A binder for the Bacillales response regulator LiaR, a NarL family two-component protein, faced a chemically mixed site. It had to cover nonpolar helical surface while accommodating the charged side chains and backbone groups nearby. All structures and outcomes described here were computed rather than measured, and real binding may differ.

Target sequence: MTLTKLENKLSKRETEIAALVAKGLTNKEIAFNLSISQRRVGEIVSNIKQKWSIESRVEIGIISYHLRLIDFSYFQLEKVD

Starting binder: LSEAVIRLIFEEFRKEFPKATLSLNGGVRVYNKEVEELRRRPKGGEGEEEIERLETRMARAFIRAFIKVLAALQ

The two are predicted to dock like this:
């Protein structure tokens, strides 16, 4: 219901980070993947939370799944690294 | 993902976080008592790091639940 009002208002970088959060990466891992500081990742995660009016990383993941920011090839995944 | 599937995933997630609740009314909200207790105790950087660790554990539990539910729906 209300999920249909959620639009991807994120920048390209914020969208990339939201997808990585939804995949279960820590801020440290995200920083490594994107070659930016961990502090910068934390700031961007905070911005995502503000734009979506949410408070937690789990909520980022749920919205990211709903908005399909994660590659759908995941339906065949065994994400047991 | 439909809201119904999200709720199925959340019920699997609750096996690891049984006191967590989900609301999809007016947006997305996941309530967890441990997170809320940490937020009531502003401890500067230490408090923020502890919250990040707990939320990361929750996010990883959610993705594990996601994988299980999607496998079951095939």
């Amino acid at each position: 219901m209300t999920l249909t009002k959620l639009e991807n208002k994120l920048s390209k970088r914020e969208t990339e980070i939201a997808a990585l959060v939804a995949k279960g990466l820590t801020n440290k891992e995200i920083a490594f993947n994107l070659s930016i500081s961990q502090r910068r990742v934390g700031e961007i995660v905070s911005n995502i939370k503000q734009k979506w009016s949410i408070e937690s990383r789990v909520e980022i993941g749920i919205i990211s799944y709903h908005l399909r920011l994660i590659d759908f090839s995941y339906f065949q995944l065994e994400k047991v690294d | 993902l439909s809201e119904a599937v999200i709720r199925l995933i959340f019920e699997e997630f609750r096996k690891e976080f049984p006191k967590a609740t989900l609301s999809l009314n007016g947006g997305v909200r996941v309530y967890n008592k441990e997170v809320e207790e940490l937020r009531r105790r502003p401890k500067g950087g230490e408090g923020e790091e502890e919250i990040e660790r707990l939320e990361t554990r929750m996010a990883r539990a959610f993705i594990r639940a996601f994988i299980k539910v999607l496998a079951a729906l095939q």

Each mutant was made from the current lead, initially this 74-residue minibinder. All replacements were in the binder.

## Mutant 1: E55->S

If E55->S went ahead, the current lead was predicted to remain the better binder. In binder helix 3, E55 had formed a salt bridge with target K49, rested against S56 and R57, and hydrogen-bonded to the R57 backbone. Serine, short and neutral, probably could not replace these interactions, although no reliable pose was obtained.

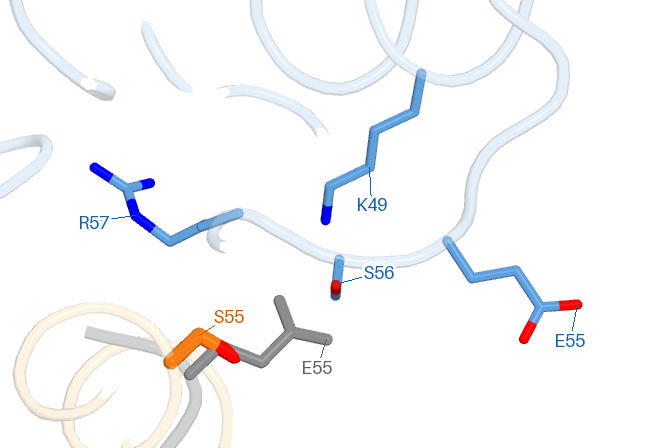
E55->S near target K49, E55, S56 and R57, with the old side chain gray, the new one orange and target residues blue. The close-ups each come from a single predicted structure, whose polar contacts are dashed; the discussion ignores those that don't recur across predictions.

## Mutant 2: E55->L

Following E55->L, predicted binding was greatly reduced, and the pose was again uncertain. Leucine offered bulk but no charge to pair with target K49. Both replacements suggested that the carboxylate mattered, and glutamate was retained.

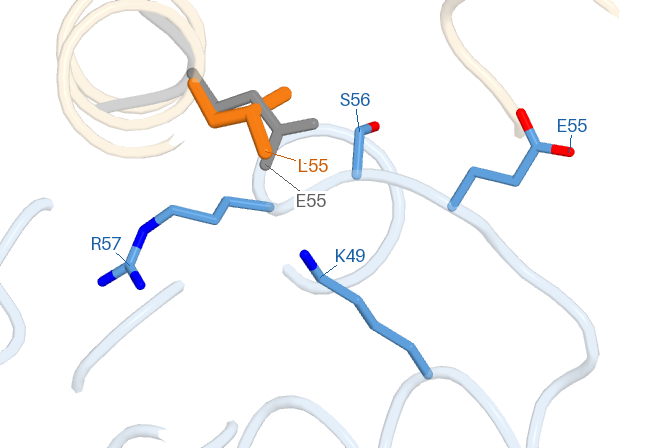
E55->L laid onto the earlier design's pose, with target K49, E55, S56 and R57.

## Mutant 3: L70->I

Under L70->I, computed affinity held about steady. Neither isomer made a consistent target contact from this helix 3 position, and leucine stayed.

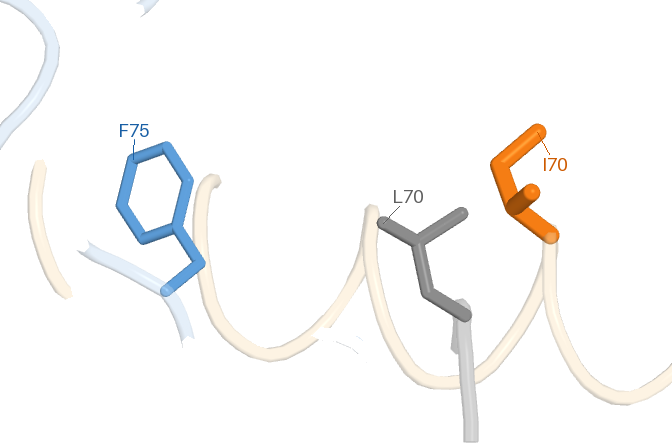
L70->I with target F75.

## Mutant 4: L1->T

The binder was altered by L1->T, and its modelled grip remained much as it was. The N-terminal residue lost its contact with target Y65 and its backbone hydrogen bond to H66. Binder S2 now bonded to target H66 and binder I6 reached Y65, perhaps compensating. The replacement was not kept.

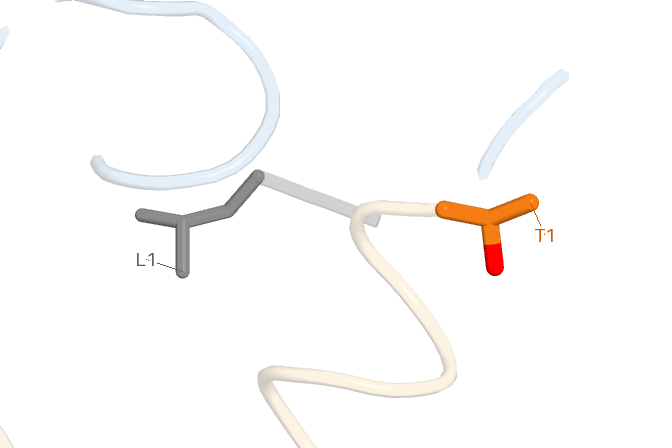
L1->T with the old binder laid onto the new pose and no target residue near enough to draw.

## Mutant 5: F66->L

Here F66->L raised predicted binding and was carried forward. In helix 3, phenylalanine had touched target Y65, whereas leucine touched both Y65 and F75. Binder L1 also gained contact with target F72. The smaller side chain may have fitted more easily among these rings.

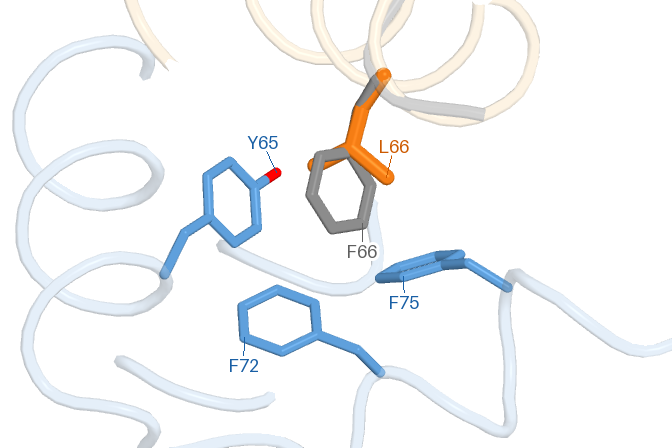
F66->L with target Y65, F72 and F75.

## Mutant 6: I63->F

Versus the current lead, the I63->F mutant was predicted to be a far stronger binder, and it took over. Isoleucine in helix 3 had met target F75; phenylalanine kept that contact and added K23. Nearby, binder L66 shifted from target F75 to F72. The larger ring plausibly bridged the aromatic patch and the hydrocarbon part of the lysine.

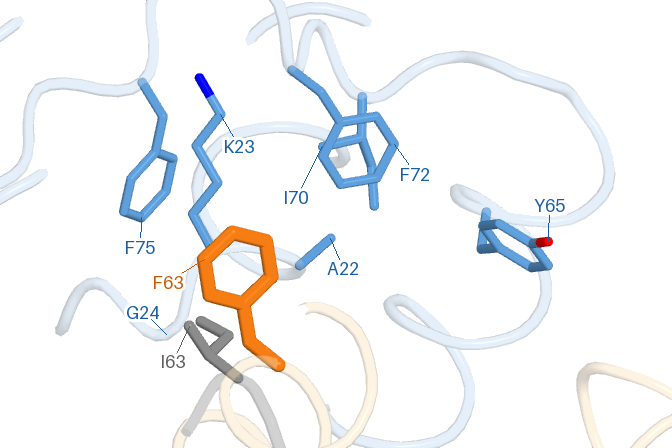
I63->F with target A22, K23, G24, Y65, I70, F72 and F75.

## Mutant 7: I9->A

With I9->A in place, the current lead was predicted to be outperformed, so alanine was adopted. This helix 1 position lost its contact with target Y65, while binder S2 gained one. Less bulk may have let the helix settle better, but the contacts did not clearly explain the gain.

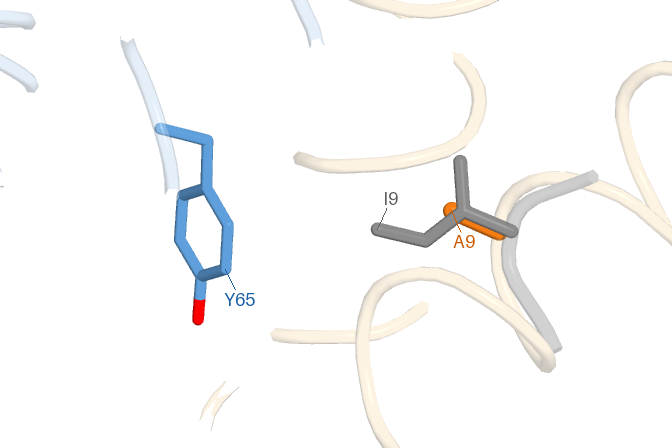
I9->A with target Y65.

## Mutant 8: A59->L

Following A59->L, computed binding fell sharply, and alanine stayed. In helix 3, alanine had lain against target R57, whereas leucine met V21, A22 and V58. Binder S2 and V5 lost contact with target Y65, and S2 lost its hydrogen bond to H66. The added bulk probably crowded a close fit and displaced the binder.

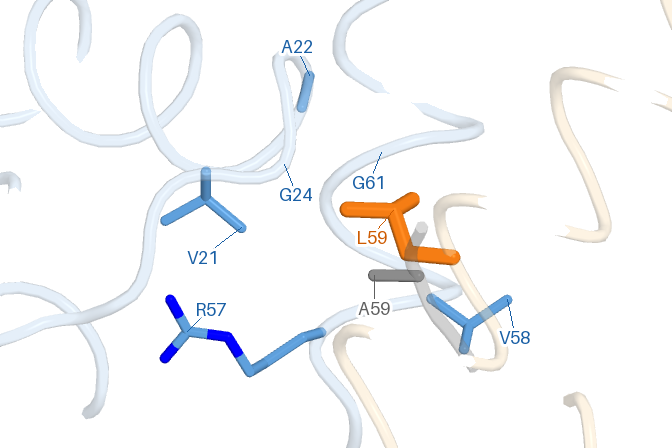
A59->L with target V21, A22, G24, R57, V58 and G61.

## Mutant 9: Q74->L

Under Q74->L, expected affinity went down. The C-terminal glutamine had rested on target L77, but leucine only grazed K79. A more hydrophobic end apparently found little to bury against, and glutamine was kept.

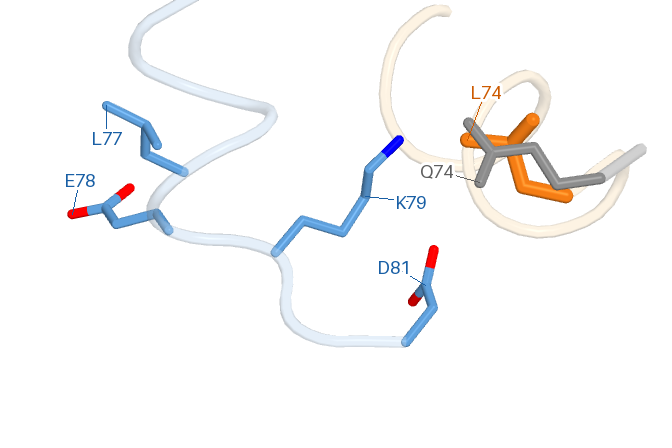
Q74->L with target L77, E78, K79 and D81.

## Mutant 10: F63->L and Q74->K

The binder received F63->L and Q74->K together. Its modelled grip loosened greatly, and neither was kept. Binder F63 had by now contacted target A22, K23, F72 and F75; leucine held K23 and F75 and added Y65, but lost the others. Binder K74 had no stable partner in place of target L77. Losing the ring was a plausible cause, but the two effects were not separated.

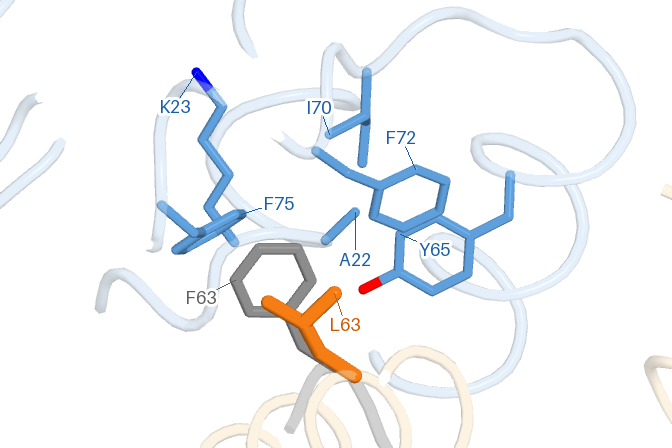
F63->L with target A22, K23, Y65, I70, F72 and F75.

## Mutant 11: V28->N

Here V28->N lowered predicted binding and was dropped. From a binder loop, valine had nestled against target E59, I62 and I63. Asparagine kept only I63 and added target L3. A polar amide probably suited this largely nonpolar patch less well.

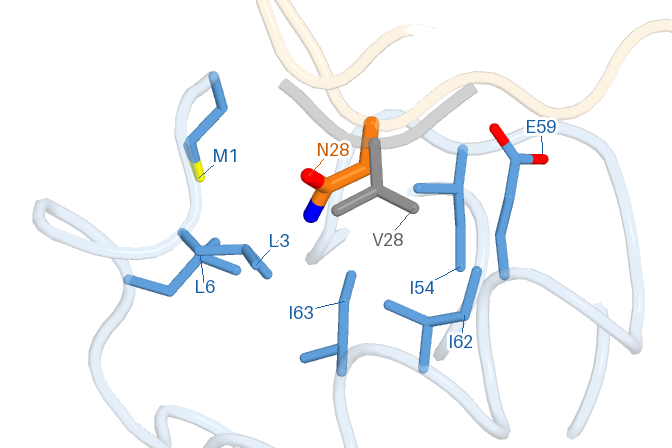
V28->N with target residues including L3, E59, I62 and I63.

## Mutant 12: E3->F

Versus the current lead, the E3->F mutant was expected to bind about equally well. Glutamate in helix 1 had only brushed target L3, while phenylalanine lay against L3 and T4. The extra contact brought no evident benefit, and glutamate remained.

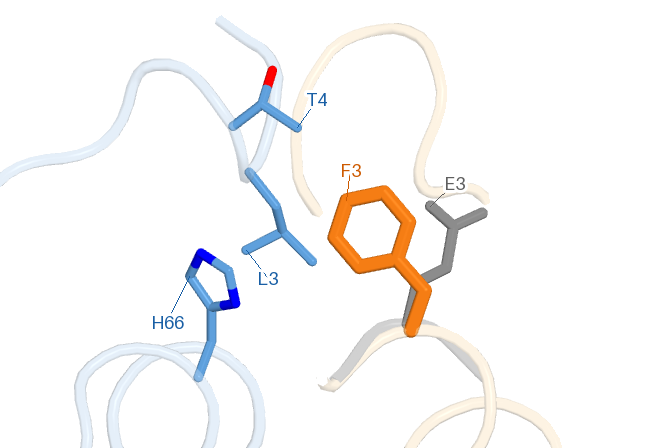
E3->F with target L3, T4 and H66.

## Mutant 13: R29->H

If R29->H went ahead, the current lead was predicted to be roughly matched. In binder strand 2, arginine had at this stage only skimmed target E55 and E59, and histidine skimmed E59 alone. Such marginal contact may explain why the charge mattered little. Arginine stayed.

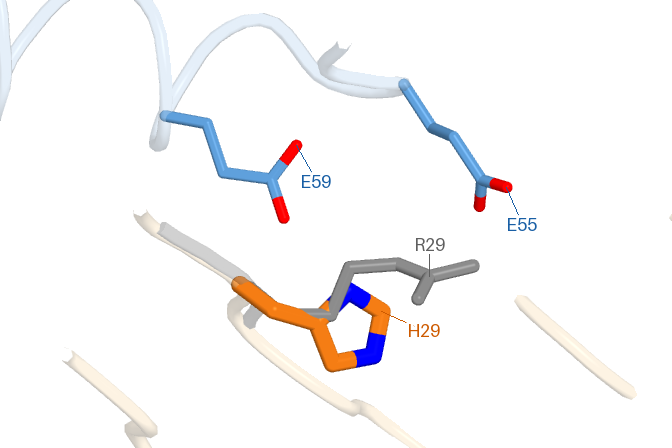
R29->H with target E55 and E59.

## Mutant 14: L66->P and A71->Y

Following L66->P and A71->Y, both in helix 3, modelled binding was much reduced, and the pair was discarded. Leucine had covered target Y65 and F72, but proline scarcely reached Y65, which also lost contact with binder S2, V5 and I6. Position 71 exchanged a faint touch on target L77 for contact with K79. Proline lacks a backbone NH and may have distorted the helix, although it was not tested alone.

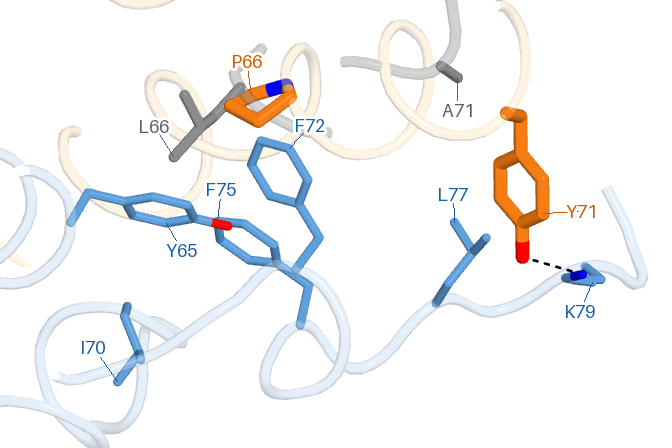
L66->P and A71->Y with target Y65, I70, F72, F75, L77 and K79.

## Mutant 15: L1->S and V35->L

Under L1->S and V35->L, predicted affinity went up, and both entered the current lead. Binder position 1 had no lasting target contact before or after. In helix 2, leucine just reached target S56, where valine had lacked a steady partner. These contacts did not explain the gain, and neither replacement could be credited alone.

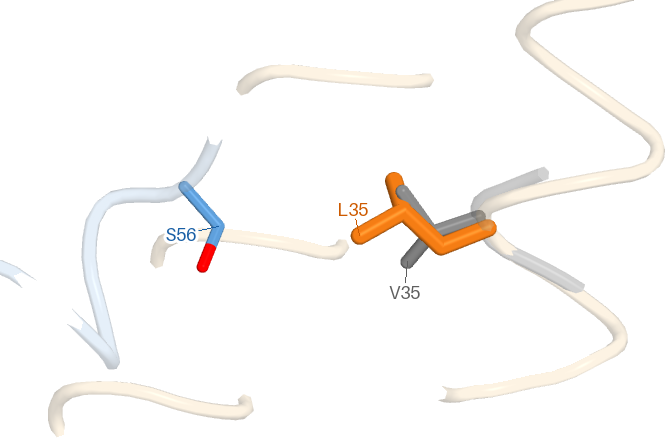
V35->L with target S56.

## Mutant 16: T56->S

The binder was altered by T56->S, which left its computed grip about the same. Both side chains hydrogen-bonded from helix 3 to target R57, suggesting that the methyl group was dispensable. Threonine was retained.

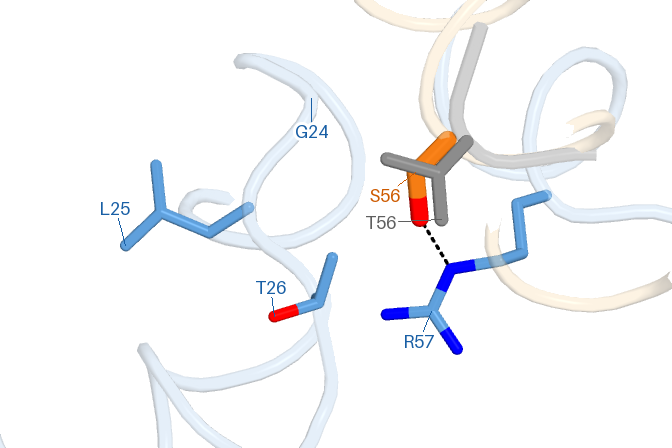
T56->S with target G24, L25, T26 and R57.

## The final design and the site's preferences

Mutant 15 was the best design overall. It carried L1->S, I9->A, V35->L, I63->F and F66->L, and was predicted to bind far better than the starting binder, with a confidently modelled interface.

Final binder: SSEAVIRLAFEEFRKEFPKATLSLNGGVRVYNKELEELRRRPKGGEGEEEIERLETRMARAFFRALIKVLAALQ

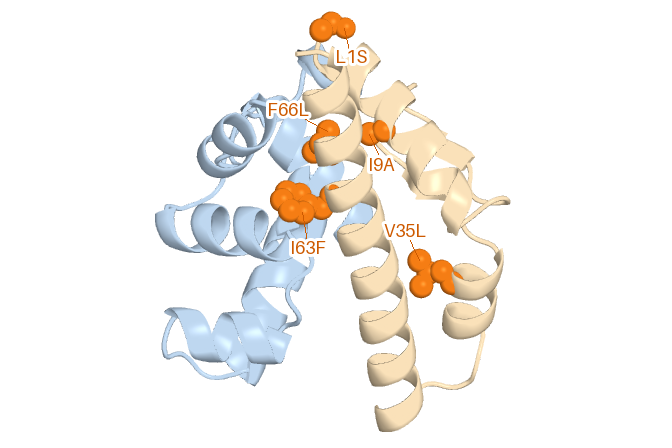
The final complex, with the target pale blue, the binder pale orange and side chains that differ from the start as orange spheres.

The predictions favored an interface built around binder helix 3. Its polar end called for glutamate at 55, facing target K49 and R57, followed by a small residue at 59. Further along, an aromatic ring at 63 and leucine at 66 suited target K23, Y65, F72 and F75. Elsewhere in the binder, the predictions favored nonpolar valine at 28 against target I62 and I63, alanine over isoleucine at 9, and glutamine over leucine at 74. Positions 1, 3, 29, 56 and 70 tolerated the single replacements tried. The changes to avoid, by these predictions, were removing the carboxylate at 55, adding bulk at 59 and placing an amide at 28, and probably also losing the ring at 63 or putting proline at 66.